# A nanobody against a Perkinsus AAA+ ATPase domain

The target is an AAA+ ATPase domain-containing protein from Perkinsus, or possibly one domain of it: MKYLITGAPGVGKTTLCLKVLGELQKAGVPCQGFITKEVRNPETHSRDGFDLISLDGGIHVPLARIGYPGPRVGRYGVCLDDFERNALPLLDAMHAERKDGCVVILDEIGKMESCSEQFEPKALRILTGRRPCLATIAQKGGGVIAAAKKLAGINLIEVTPSNRDKLVSELYLNLCRDC

The starting binder is a 126-residue nanobody: DVQLVESGGGLVQAGGSLRLSCAASGFTISTSVMYWGRQAPGKGREWVSGIYGSGGTTAYASSVKGRFTISRDNAKNTLYLQMNNLKPEDTALYYCVKDLFSLQALIRGEPPTYYWGQGTQVTVSS

Modelled complex:
Amino acid sequence: MKYLITGAPGVGKTTLCLKVLGELQKAGVPCQGFITKEVRNPETHSRDGFDLISLDGGIHVPLARIGYPGPRVGRYGVCLDDFERNALPLLDAMHAERKDGCVVILDEIGKMESCSEQFEPKALRILTGRRPCLATIAQKGGGVIAAAKKLAGINLIEVTPSNRDKLVSELYLNLCRDC
Amino acid sequence: DVQLVESGGGLVQAGGSLRLSCAASGFTISTSVMYWGRQAPGKGREWVSGIYGSGGTTAYASSVKGRFTISRDNAKNTLYLQMNNLKPEDTALYYCVKDLFSLQALIRGEPPTYYWGQGTQVTVSS
């Protein structure tokens, strides 16, 4: 089963992804991939950027920061070299894997990640593979964002405030069944 | 126990330089996410610079980029901030900060937590 989770910014896509990950971990289901974490000022709570964190704990790097000299997405500069140095080898290793991970988690297939031309073919290769996948995806965008939504066998789900709590159980059970 | 002891602050003329040190104990700095933060008189704390994990990726606030350099010496378990071309607005109490990030705490929805050192004063005169 391949799930792409989309929805308005701030609707809770990453929170949904983390809750499903938590249920898979409780069930002893191995997971590989990465998640995107907001970085906020500890006093003002303003959002300074985003970090990319691998599920195995081996990678924790900046994805984007206000004022970083890189490709721009909104008010953020993308830390492209760090992303490509860390995320691309992770995707390659996941593709070449000998079954020590079961469920793939990709949070997010978004505008920041799509700044990397190399990200698109590697992400699409994972999404078309045999492993069950849960990915969050930007509502709008070209390149990998548009291509992923067009893949055969993809279940594109829009998250809303009314369905997000129910989706946790549904996604968890369906992803476990495919392991 | 986690301890962070900052040093190297002082009084300096505008355009000058200082190097701050942070001696860390109770954990391994080379695999941690570490920051420098600061608090100017009458203001809140703000993020200045960070260094990430074993890869050593660095990030900077826009107000200090190009002037400040974060680094570490893993053998001494020590974090540094090289501050060049100092300006009066850089006057602040500077803190060494450890990100207490845990992936499991994030999955549980727990708020981010940080350990702040005692700080070292930097004063930049015009």

The target's site spans strands bearing Lys37, Ile53 and His60, helices bearing Leu18, Leu21 and Gln25, and loops bearing Pro42 and Leu55. Residues are numbered sequentially along each chain, without an antibody numbering scheme. All structures and outcomes here are computed, and none comes from an experiment.

Each variant is compared with the working design, the best so far, which is initially the starting nanobody.

## The CDR3 loop

What does Q104S do in CDR3? The modelled interface deteriorates. The binder's Gln104 forms a hydrogen bond with the target's Gln25, whereas serine, probably too short to reach, finds no lasting partner.

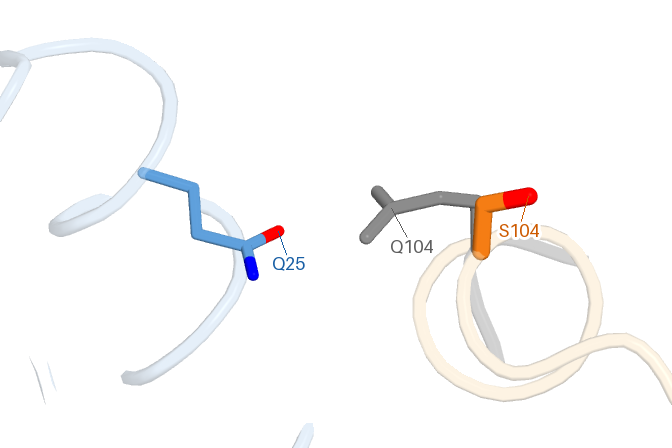
Q104S is shown near the target's Gln25, with the old side chain gray, the new one orange and target residues blue. In every panel, a dashed line is a polar contact in that particular model; the text follows the consensus of the predictions, so the two can differ.

How does L103F fare next door? This variant is less likely to bind, by the model. The binder's Leu103 rests against the target's Leu55, but with phenylalanine the nanobody cannot be placed reliably. The ring may be the wrong shape for this spot.

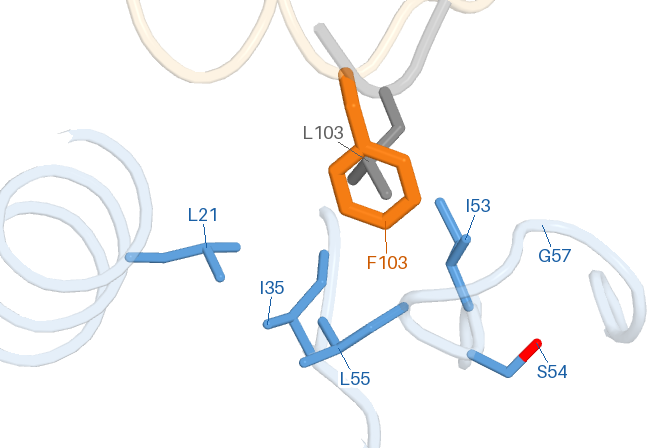
L103F is shown with the target's Leu21, Ile35, Ile53 and Leu55.

What follows from Q104Y? The modelled interface deteriorates sharply. In place of a design hydrogen-bonded to the target's Gln25 comes one with no dependable binding mode. Tyrosine may be hard to accommodate in this particular arrangement.

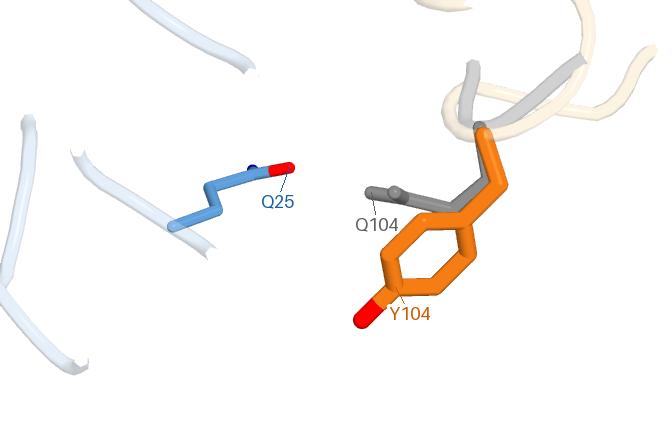
Q104Y is shown beside the target's Gln25.

What is the effect of L106F? By the model, the likelihood of binding is about the same. Leucine touches the target's Leu18, and phenylalanine extends that contact to Ile35 and Lys37. There seems to be room for a ring but no clear reward, so the working design keeps leucine.

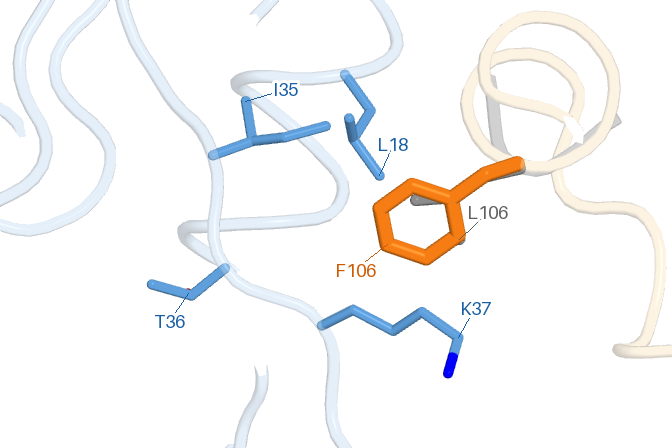
L106F is shown with the target's Leu18, Ile35, Thr36 and Lys37.

How does the design respond to Y114D, late in CDR3? It becomes far less likely to bind, by the model. The binder's Tyr114 lies against the target's Pro42, and with aspartate the placement is uncertain. Aromatic rings pair well with proline, and a small charged group is probably a poor substitute.

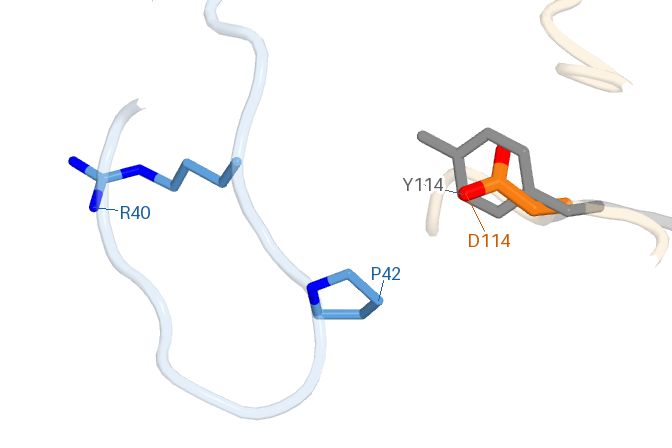
Y114D is shown near the target's Arg40 and Pro42.

Where does L103I lead? The modelled interface deteriorates. Isoleucine meets the target's Ile53 instead of Leu55. Elsewhere, the binder's Tyr52 gains contact with the target's Val61, while the binder's Thr57 leaves Pro62. Leucine and isoleucine differ only in branching, which suggests that shape matters here as well as hydrophobicity.

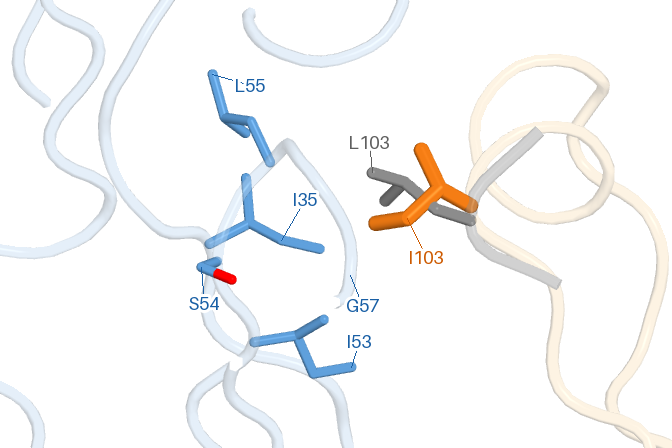
L103I is shown with the target's Ile35, Ile53 and Leu55.

What comes of F101L? The model makes this variant less likely to bind. The binder's Phe101 nestles among the target's Lys37, Ile53 and His60, while the leucine variant has no trustworthy placement. A smaller side chain probably cannot cover the same patch.

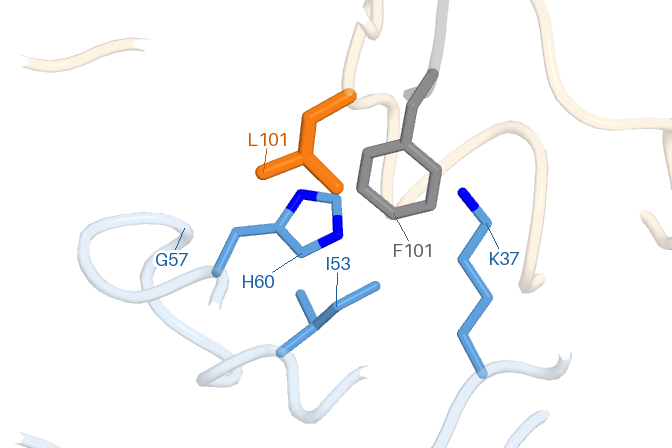
F101L is shown with the target's Lys37, Ile53, Gly57 and His60.

What happens with I107W? The modelled interface deteriorates greatly. The binder's Ile107 sits against Leu21 on a target helix, and tryptophan leaves the model unsure where the nanobody belongs. Its double ring may be too bulky against that helix.

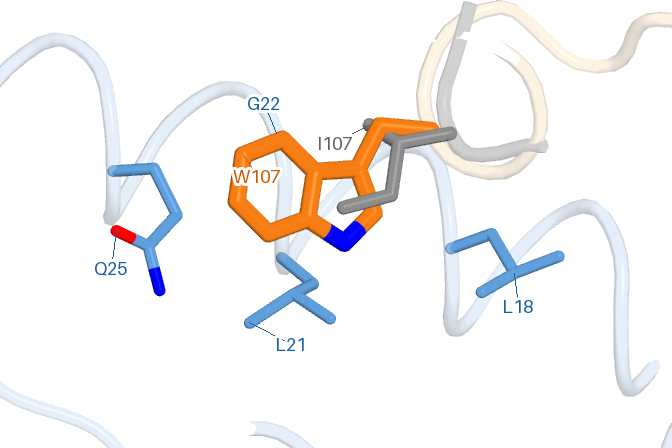
I107W is shown with the target's Leu18, Leu21, Gly22 and Gln25.

How does L103K compare? Binding is much less likely, by the model. Leucine's contact with the target's Leu55 gives way to an unresolved binding mode. A charge on this hydrophobic patch is plausibly costlier than the changes of shape seen with phenylalanine and isoleucine.

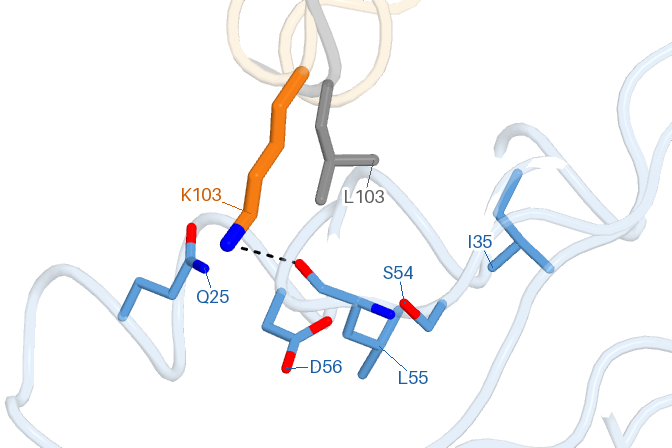
L103K is shown with the target's Gln25, Ile35, Leu55 and Asp56.

## The CDR2 loop

What does Y52F do in CDR2? The modelled interface improves, and this variant becomes the working design. Tyrosine contacts the target's Pro62 and Arg65, hydrogen-bonding to the latter. Phenylalanine, lacking the hydroxyl, lies along His60, Val61 and Pro62 as the nanobody shifts.

The binder's Trp47 also gains a hydrogen bond to the backbone of the target's Arg40, and the binder's Trp116 reaches Pro42. Giving up a hydrogen bond may thus allow a better overall fit.

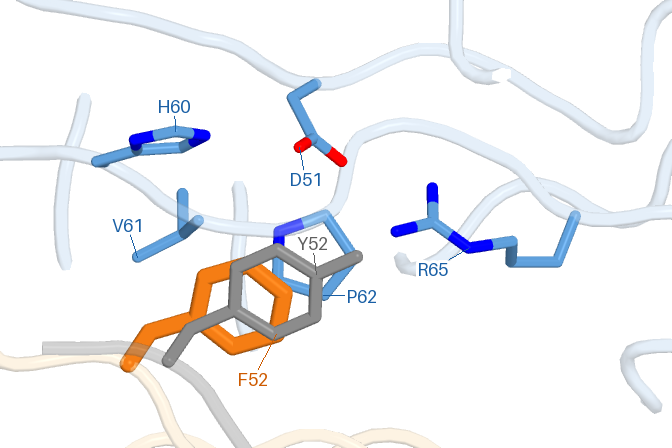
Y52F is shown with the target's His60, Val61, Pro62 and Arg65.

With Phe52 in place, how does G55S fare? It is less likely to bind, by the model. Glycine has no stable contact, and serine only grazes the target's Val61. The binder's Asp99 gains a salt bridge to Lys37, but its Trp47 loses the target's Arg40 and Pro42, and its Phe52 loses His60. Glycine may permit a loop shape that serine disturbs.

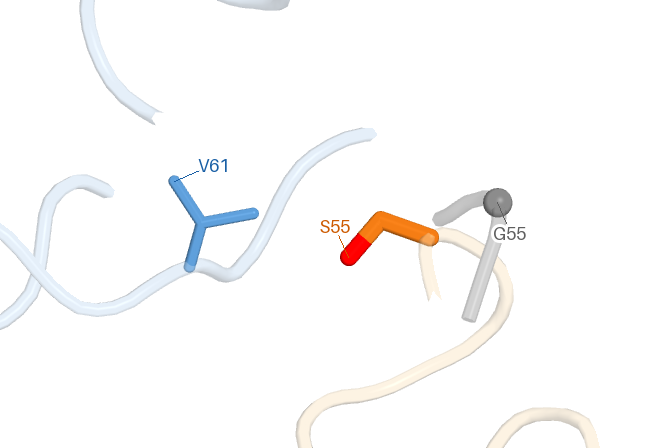
G55S is shown near the target's Val61.

What is the result of T57Y? The modelled interface deteriorates. Threonine touches the target's Pro62 and Asp82, whereas tyrosine leans on Arg65 and Tyr68, and the nanobody moves.

New contacts form with the target's Gly22, Gly57 and Glu43, but the binder's Arg45 loses its salt bridge to Glu43 and its Trp47 loses the bond to Arg40. The larger ring seems to push the binder into a less favorable position.

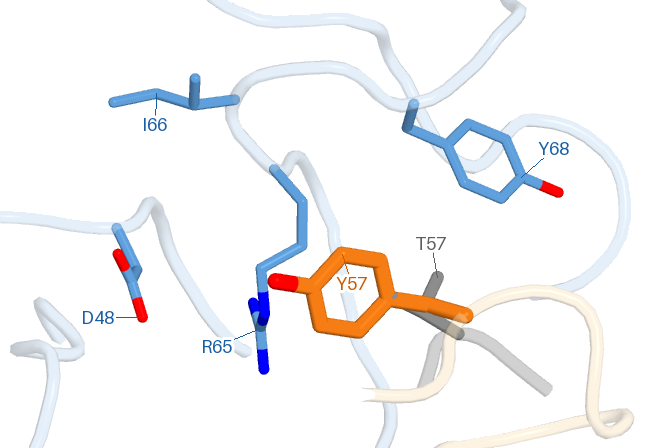
T57Y is shown with the target's Asp48, Arg65, Ile66 and Tyr68, with the old binder superimposed on the new pose.

And T58S, one residue along? By the model, binding becomes less likely. Threonine makes no persistent contact, and serine merely brushes the target's Tyr68. The binder's Asp99 pairs with Lys37, while its Phe52 slips off His60. These contacts do not clearly explain the decline.

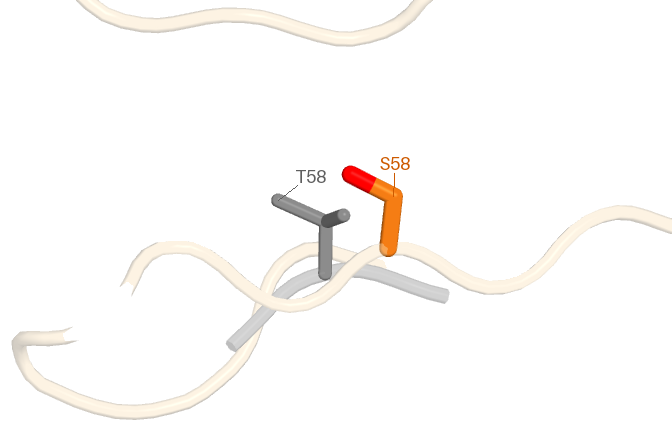
T58S is shown alone, as no target residue is close enough to be drawn.

## CDR3 and CDR1

How does F101E affect the working design? The modelled interface deteriorates severely. Glutamate keeps phenylalanine's contact with the target's Lys37 but loses Ile53 and His60, and the nanobody shifts.

The binder's Asp99 and Leu106 engage Lys37, yet its Arg45, Trp47 and Thr57 each lose contacts. Together with F101L, this suggests that the patch needs a broad hydrophobic ring, despite the nearby positive charge.

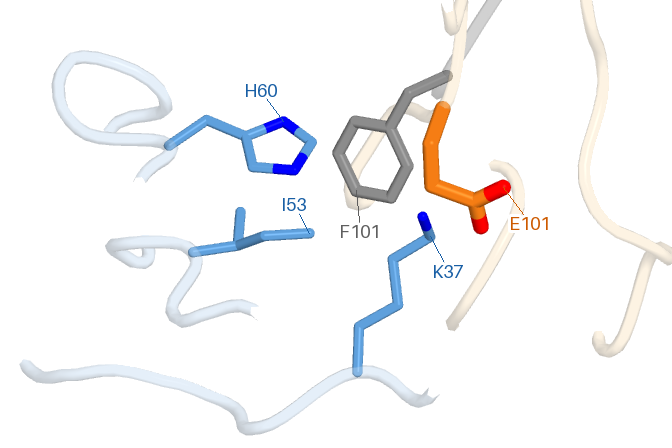
F101E is shown with the target's Lys37, Ile53 and His60.

What does Q104Y do now that the binder carries Phe52? The modelled interface holds roughly level, and glutamine stays. The hydrogen bond to the target's Gln25 disappears, and tyrosine finds no regular partner. The same mutation was very damaging earlier, so its cost apparently depends on the rest of the interface.

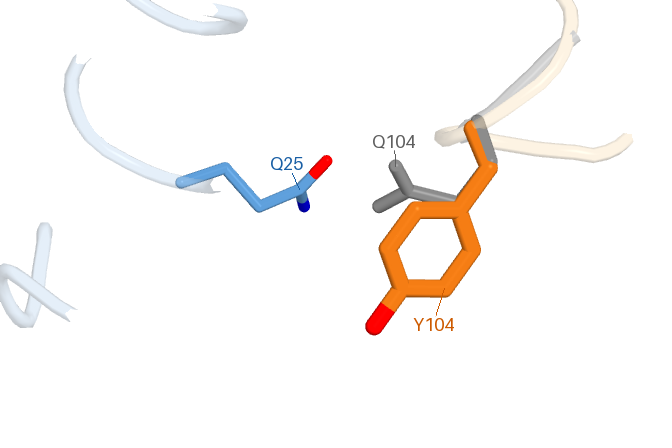
Q104Y is shown in the Phe52 design, beside the target's Gln25.

What does V33H bring to CDR1? This variant is more likely to bind, by the model, and becomes the working design. Valine touches the target's His60. Histidine keeps that contact, adds Val61 and forms a hydrogen bond with Asp51, probably because its ring offers both a flat surface and a donor.

As the nanobody shifts, its Phe52 trades His60 for Arg65, its Thr57 meets Tyr68, and its Lys65 bonds to the backbone of the target's Gly67. The binder's Arg45 gives up its salt bridge to Glu43.

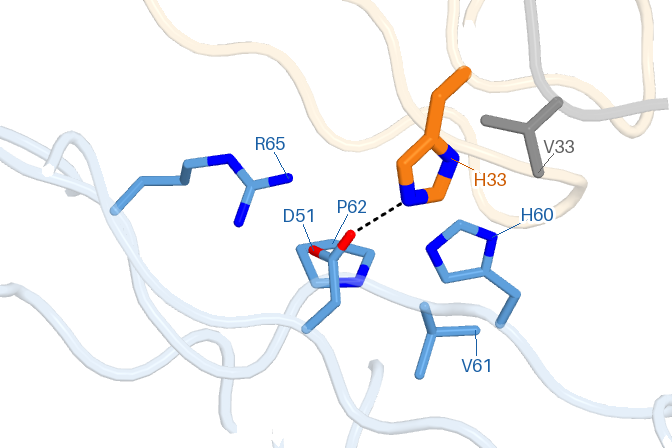
V33H is shown with the target's Asp51, His60, Val61, Pro62 and Arg65.

## The whole interface

The best design overall carries Y52F and V33H: DVQLVESGGGLVQAGGSLRLSCAASGFTISTSHMYWGRQAPGKGREWVSGIFGSGGTTAYASSVKGRFTISRDNAKNTLYLQMNNLKPEDTALYYCVKDLFSLQALIRGEPPTYYWGQGTQVTVSS

By the model, it is far more likely to bind than the starting nanobody, and its interface is predicted with confidence. One possible strain remains, as the binder's Asp99 lies near the target's similarly charged Asp51.

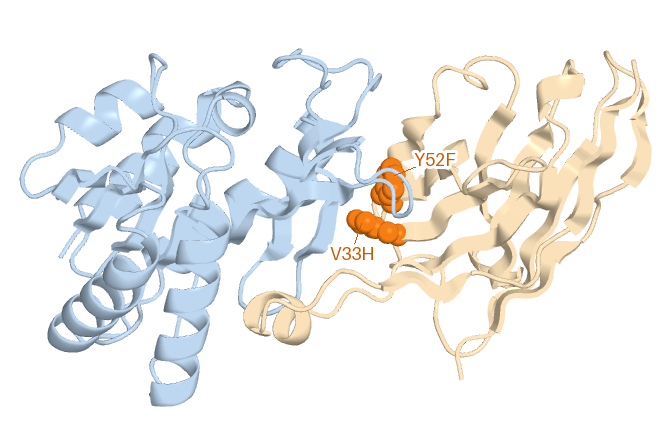
The final complex is shown with the target pale blue, the binder pale orange and the side chains changed by V33H and Y52F as orange spheres.

## What this target wants

The predictions favor a hydrophobic CDR3 with closely fitted shapes. That means an aromatic ring at binder position 101 for the target's Lys37, Ile53 and His60, leucine at 103 for Leu55, and a compact side chain such as isoleucine at 107 for Leu21. Position 106, facing Leu18, accepts leucine or phenylalanine, while the importance of Gln104 depends on context.

Beyond CDR3, they favor histidine at binder position 33 to reach the target's Asp51, phenylalanine at 52 against Pro62 and Arg65, and threonine at 57, which hydrogen-bonds to Asp82. The framework's Trp47 and Lys65 add contacts with target loops.

The predictions disfavor glutamate at binder position 101, lysine at 103, aspartate in place of Tyr114, large rings at 57 and 107, and serine at 55 or 58. A new contact is best judged alongside whatever the rest of the binder gives up to make it.